User: The target is alkyl hydroperoxide reductase C: MLTIGDKFPNYKLKAAVGTDIESAFTEIENTTYEGKWQLVFFYPKDFTFVCPTEIKAFSDLSDEFADRDCQVLAASTDTEFVHLAWRQHHEDLKDLQIPMLADVKRELSSALGILHPEEGVATRATFLVDPQGIIRHVSVTDMSVGRNPKEVLRILDALQTDELCPCNWQPGDDVLKAA
The starting minibinder is: SLRDLLQLIIDLMRQGVPSREIRDRAIEQIERMIRDGQGTEMLYNKLRILQYMRERNVPESDIRDALIAFQQILVDELPPGNEDIVREYERLVN

Structure prediction before any mutation:
């Protein structure tokens, strides 16, 4: 599994956006958001196991992430066609503001080391990637616990200070200065 | 009906029919349902996705994934009393 300090793998993936077939499909690659941070979170499979409210929670914060020059991206091993069908079907997903990446070939999930060896789907991993393509935060959350996108936003704020942030730091708190 | 459409897809998948053929038969069935006044926004949206995939000659595995997702949508839309076909679908995909 890749971790902090590793380079996030190059990728070029189909993605679903919105709910309108005429404009729903695009291609996103690691250079699409050049100069920006990327929050890439994985979930195992469309239509099963993942609470759609978790994906909605990430999407509801996407403007906050965008204000900090960070693009939020959801990903699974489902096709862009399945992504679109799910967005059209589920009430929590109809207004998603974030793209859903289709890692159909499992190349990105495998390179990250988060592909489940028997299920062949991604684990619930969250990656925060800086503008140089370096992983600055990674977490993998058990199936029994919903992720907290606000915690990732707090970490992004801390990282963007370029200072040492103490335990339980919140935006607006003092930072530790080198003497 | 939605049950008949679901049963068609289940039966063809069990028989090992190529996903391209299942897609084309599903398209035809949905078109008939729309002509017969059974059209819904869900059916229209799914029809457009299936037609889009046909126009792009997508791989069999992509078609299979989409057909499984479509079956789940049909299961979600079925009225109570269809637990038998829901179990049949679950055995197929598990």
């Amino acid at each position: 599994m890749l971790t902090i300090g590793d380079k996030f793998p190059n990728y070029k993936l189909k993605a679903a956006v919105g709910t309108d077939i005429e404009s729903a499909f695009t291609e996103i690659e690691n250079t699409t958001y050049e100069g920006k941070w990327q929050l890439v979170f994985f979930y195992p499979k469309d239509f099963t196991f993942v609470c759609p409210t978790e994906i909605k929670a990430f999407s509801d914060l996407s403007d906050e992430f965008a204000d900090r020059d960070c693009q939020v991206l959801a990903a699974s091993t489902d096709t862009e066609f399945v992504h679109l069908a799910w967005r059209q079907h589920h009430e929590d997903l109809k207004d998603l503001q974030i793209p859903m990446l289709a890692d159909v070939k499992r190349e990105l999930s495998s390179a990250l080391g988060i592909l489940h060896p028997e299920e062949g789907v991604a684990t619930r991993a969250t990656f925060l990637v800086d503008p140089q393509g370096i992983i600055r935060h990674v977490s993998v959350t058990d199936m029994s616990v919903g992720r907290n996108p606000k915690e990732v936003l707090r970490i992004l704020d801390a990282l963007q200070t370029d200072e040492l942030c103490p335990c339980n730091w919140q935006p607006g708190d003092d930072v530790l200065k080198a003497a | 009906s939605l049950r008949d459409l679901l049963q068609l897809i289940i039966d063809l998948m069990r028989q090992g029919v190529p996903s391209r053929e299942i897609r084309d038969r599903a398209i035809e069935q949905i078109e008939r349902m729309i002509r017969d006044g059974q059209g819904t926004e869900m059916l229209y949206n799914k029809l457009r996705i299936l037609q889009y995939m046909r126009e792009r000659n997508v791989p069999e595995s992509d078609i299979r994934d989409a057909l499984i997702a479509f079956q789940q949508i049909l299961v979600d839309e079925l009225p109570p009393g269809n637990e038998d076909i829901v179990r049949e679908y679950e055995r197929l995909v598990n």
Where do they meet?

Model: Binder helices 3 and 4 cover a largely hydrophobic patch formed by the target's helical residues Phe81, Val82, Leu84, Ala85 and His89, with its Ile21, Phe25 and Phe47 nearby. Every structure and outcome here is a computed prediction, not a laboratory measurement.

User: Does replacing alanine 66 with glutamine, in helix 4, cost affinity?

Model: No, predicted affinity rises. Alanine only grazes target Val82, whereas glutamine lies against Phe81 and Val82 and hydrogen-bonds to the Val82 backbone. Its reach and polar tip probably both help. This becomes the parent, the design that later replacements build on.

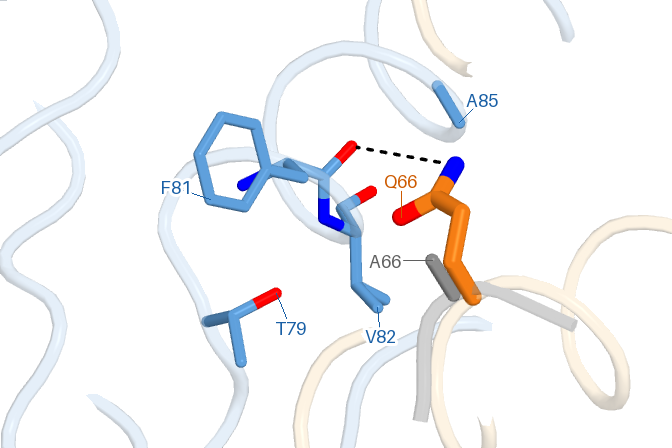
Alanine 66 to glutamine beside target Phe81 and Val82, with the old side chain gray, the new one orange and target residues blue. Each close-up shows one of several predicted models, with close polar atoms joined by dashes; the text follows the consensus of the predictions, so the two can differ.

User: How would glutamine 66 to methionine, with glutamate 77 to lysine, both in helix 4, change the interaction?

Model: It would weaken sharply, with no reliable binding pose predicted. Methionine cannot make glutamine's hydrogen bond, and lysine reverses a charge beside target His89. Either could be responsible.

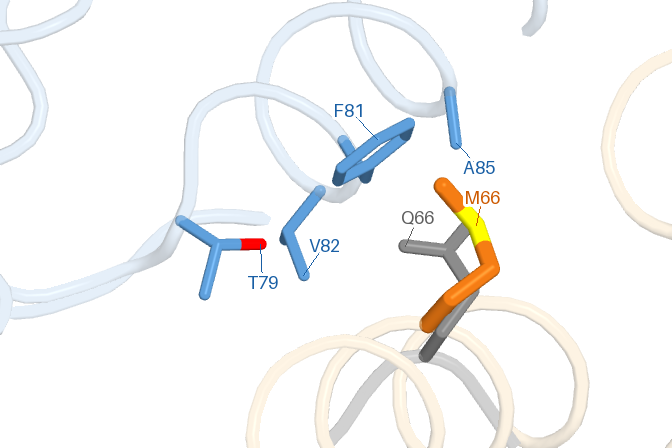
Glutamine 66 to methionine near target Phe81 and Val82.

User: Is alanine 69 to tyrosine, in helix 4, an improvement over the parent?

Model: No, it is a predicted step backward. Tyrosine keeps alanine's contacts with target Phe47 and Val82 and adds hydrogen bonds to Asp78 and the Asp46 backbone. But binder Gln72 loses Phe47, suggesting that the ring disturbs a close fit.

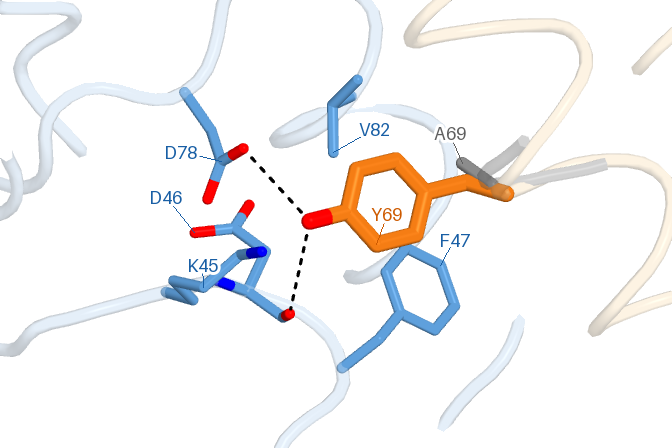
Alanine 69 to tyrosine among target Asp46, Phe47, Asp78 and Val82.

User: Does isoleucine 49 to valine in helix 3, with glutamine 66 to lysine, improve binding?

Model: No, predicted binding is much worse, and the pose becomes uncertain. Valine shortens the side chain resting on target Leu84 and Ala85, while lysine puts a charge against Phe81 and Val82. Their effects cannot be separated.

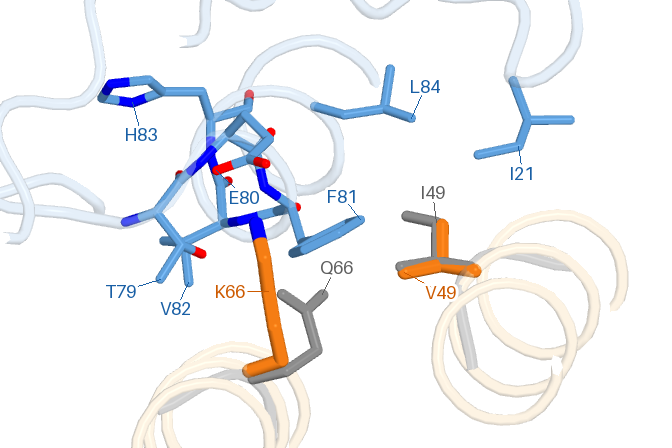
Isoleucine 49 to valine and glutamine 66 to lysine, overlaid on the parent's pose near target Phe81, Val82 and Leu84.

User: How does isoleucine 49 to tyrosine alter recognition?

Model: Predicted recognition worsens greatly, leaving no dependable pose. Isoleucine sits against target Leu84 and Ala85, where a long aromatic ring may not fit.

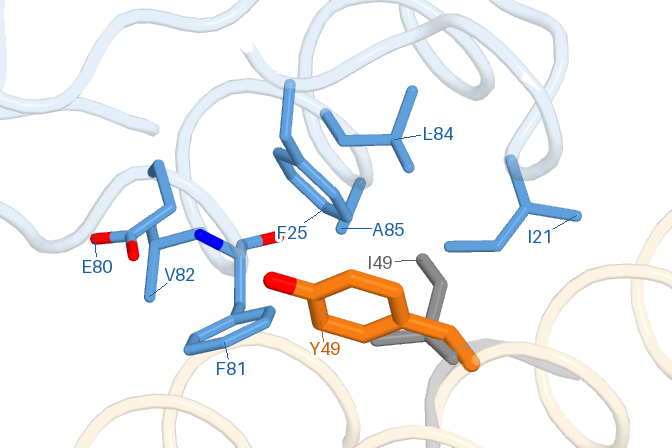
Isoleucine 49 to tyrosine, overlaid on the parent's pose near target Leu84 and Ala85.

User: Is complex formation favoured by isoleucine 73 to valine with aspartate 76 to serine, in helix 4?

Model: It is strongly disfavoured in the prediction, which finds no settled arrangement. In the parent, Ile73 touches target Phe47 and His89, and Asp76 hydrogen-bonds to His89. Shortening both plausibly loosens that grip.

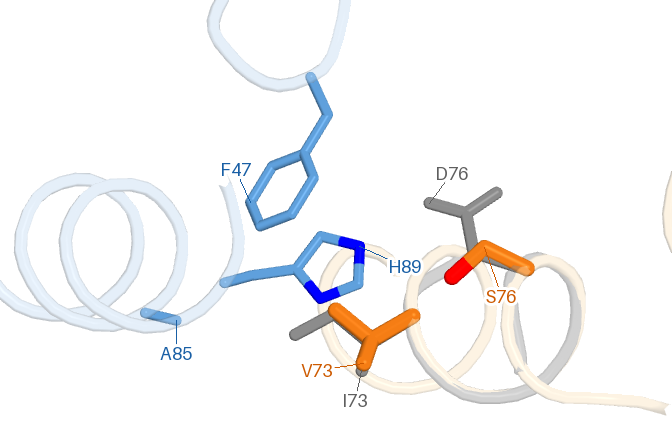
Isoleucine 73 to valine and aspartate 76 to serine, overlaid on the parent's pose near target Phe47 and His89.

User: Does methionine 53 to tyrosine, in helix 3, lose affinity?

Model: Yes, the predicted loss is large, and the binder's placement is unclear. Flexible methionine nestles against target Phe81, a fit that a rigid ring may be unable to copy.

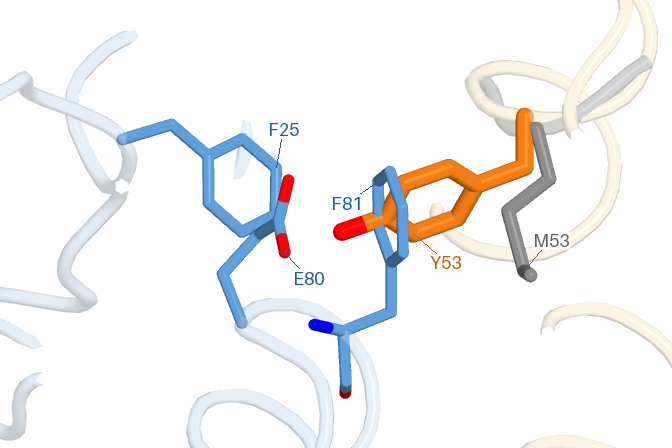
Methionine 53 to tyrosine, overlaid on the parent's pose near target Phe81.

User: How would glutamate 77 to glutamine change the interaction?

Model: It is predicted to weaken it greatly. Both residues only brush target His89, so the contacts don't explain this. The negative charge may matter, which would also fit the earlier lysine result.

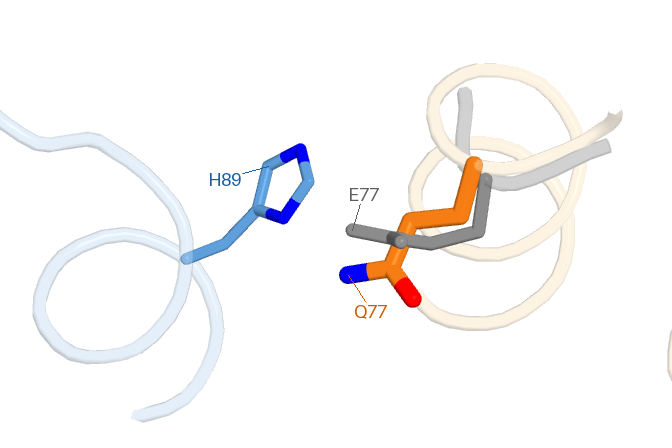
Glutamate 77 to glutamine beside target His89.

User: Is asparagine 45 to threonine in helix 3, with aspartate 76 to tryptophan, better than the parent?

Model: No, it is a large predicted setback, without a trustworthy pose. Asn45 normally meets target Gln88, and tryptophan trades Asp76's hydrogen-bonding carboxylate for bulk beside target His89. Neither replacement is tested alone.

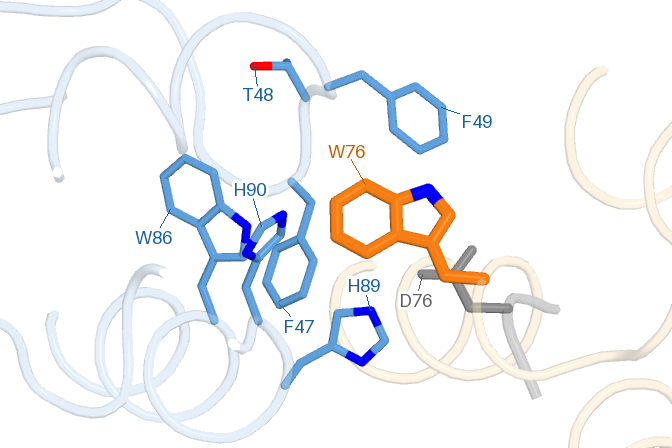
Aspartate 76 to tryptophan near target Phe47, Trp86 and His89.

User: Does methionine 53 to leucine improve binding?

Model: No, predicted binding falls steeply, and the pose is again unresolved. Leucine is hydrophobic too, so target Phe81 seems to prefer methionine's unbranched, adaptable chain to either a branch or a ring.

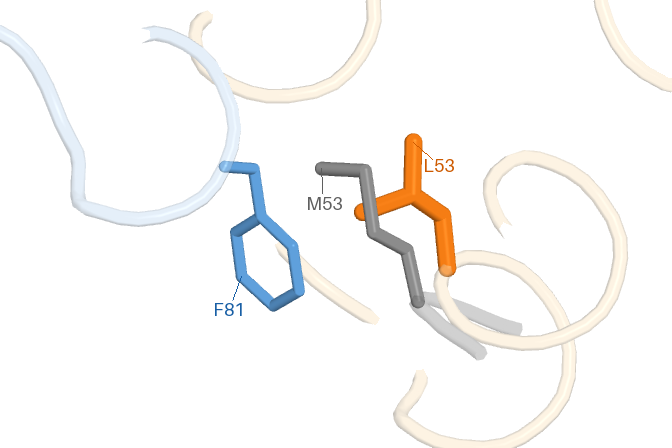
Methionine 53 to leucine beside target Phe81.

User: How does tyrosine 52 to glutamine in helix 3, with aspartate 62 to alanine in helix 4, alter recognition?

Model: Predicted recognition worsens. Glutamine still reaches target Ile21, Phe25 and Phe81, but without an aromatic face, and alanine keeps little of aspartate's contact with Thr79. Binder Ile49 gains target Phe81, while binder Arg56 forms a salt bridge with target Glu80 but approaches the positive Lys14. Reduced packing at either replaced position may outweigh the gains.

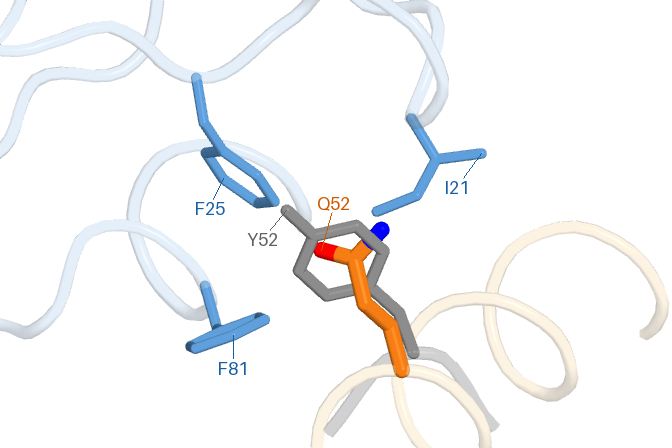
Tyrosine 52 to glutamine against target Ile21, Phe25 and Phe81.

User: Is complex formation favoured by isoleucine 73 to leucine?

Model: It is heavily disfavoured, with no clear docking predicted. The two side chains are the same size, so the position of the branch probably matters against target Phe47 and His89.

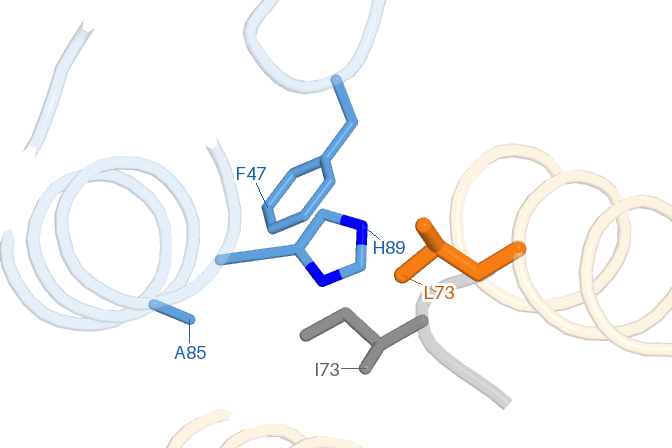
Isoleucine 73 to leucine near target Phe47 and His89.

User: Does aspartate 62 to glutamate lose affinity?

Model: No, it gains predicted affinity. Glutamate keeps the contact with target Thr79, though it nears the similarly charged Glu80. The extra methylene may improve packing enough to offset that repulsion. This is the new parent, carrying Gln66 and Glu62.

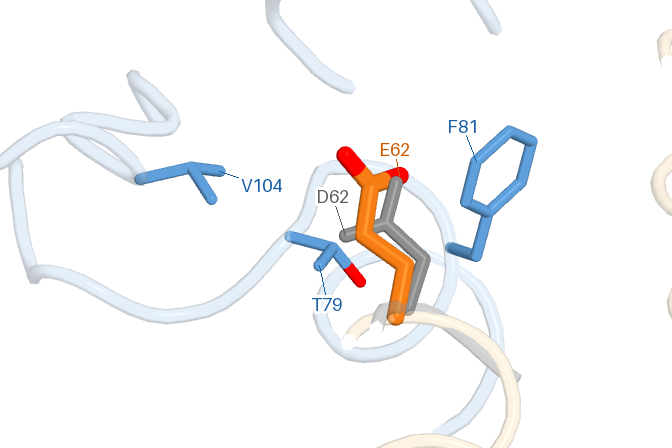
Aspartate 62 to glutamate near target Thr79, Phe81 and Val104.

User: How would lysine 46 to proline with glutamine 51 to arginine, both in helix 3, change the interaction?

Model: They would strengthen it, by prediction. Lys46 touches target Ala85 and hydrogen-bonds to its backbone and to Gln88, whereas proline makes no lasting contact. Neither residue at binder position 51 engages the target. The contacts don't explain the gain, and neither replacement can be credited alone. Both join the parent.

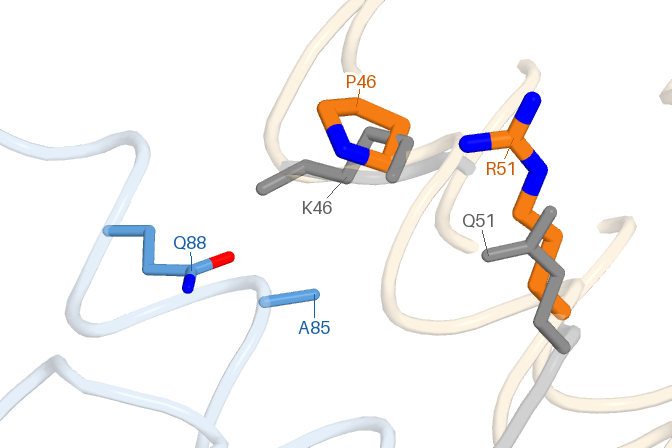
Lysine 46 to proline and glutamine 51 to arginine, with target Ala85 and Gln88.

User: Is aspartate 4 to glutamate, in helix 1, an improvement?

Model: No, it is predicted to be on par. Both side chains carry the same charge and stay clear of the target, so the parent keeps Asp4.

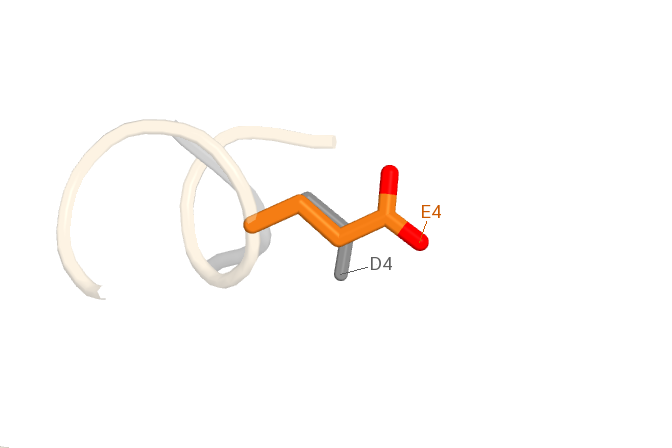
Aspartate 4 to glutamate, with no target residue close enough to draw.

User: Does arginine 35 to alanine, in helix 2, improve binding?

Model: No, it is predicted to be roughly neutral, probably because neither residue holds on to the target. Arg35 stays.

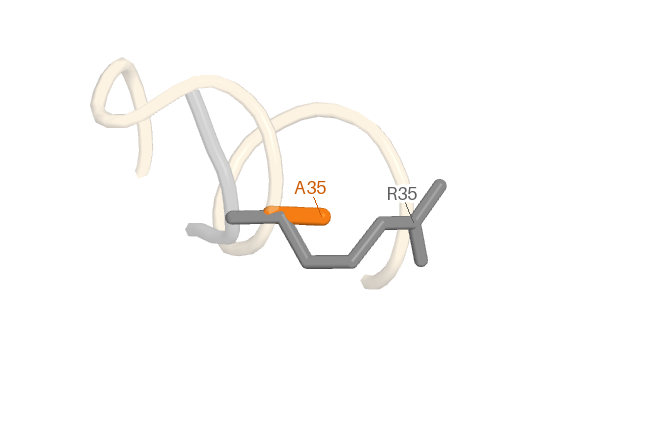
Arginine 35 to alanine, with no target residue close enough to draw.

User: How does alanine 69 to glutamate alter recognition?

Model: Predicted recognition deteriorates badly, and no convincing pose emerges. Glutamate would push a charge against target Phe47 and Val82, near the acidic Asp46. Together with tyrosine, this suggests that the spot suits a small nonpolar residue.

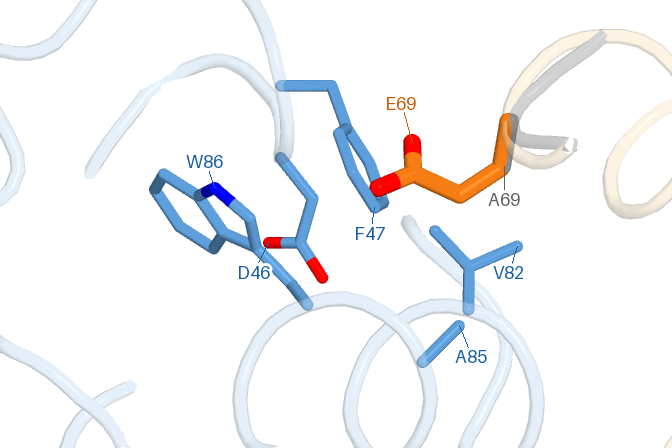
Alanine 69 to glutamate, overlaid on the parent's pose near target Asp46, Phe47 and Val82.

User: Which design is best overall?

Model: The parent carrying Pro46, Arg51, Glu62 and Gln66. It has a confidently modelled interface and is predicted to bind far better than the starting design.
Its sequence is: SLRDLLQLIIDLMRQGVPSREIRDRAIEQIERMIRDGQGTEMLYNPLRILRYMRERNVPESEIRDQLIAFQQILVDELPPGNEDIVREYERLVN

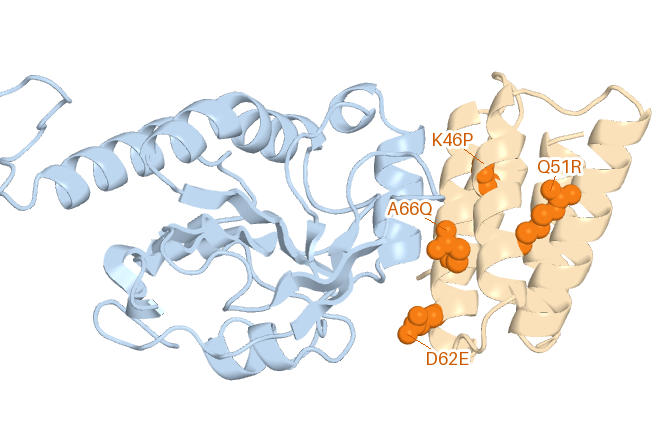
The final complex, with the target pale blue, the binder pale orange and side chains that differ from the start as orange spheres.

User: What does this target want from a binder?

Model: The predictions favour closely fitted nonpolar side chains: binder Ile49 on target Leu84 and Ala85, flexible Met53 on Phe81, small Ala69 against Phe47 and Val82, and Ile73 against Phe47 and His89. Binder Tyr52 spans target Ile21, Phe25 and Phe81, though it is only replaced in a pair.

Around these, they favour polar residues with enough reach. Binder Gln66 hydrogen-bonds to the backbone of target Phe81 and Val82, Glu62 meets Thr79, and acidic Asp76 and Glu77 sit by His89, with Asp76 also untested alone. Binder Arg48 keeps a salt bridge to target Glu22. Pro46 and Arg51 help as a pair, for unclear reasons.

The predictions argue against rings at binder positions 49, 53 and 69, a negative charge at 69, losing the charge at 77, and even conservative-looking leucine replacements at 53 and 73.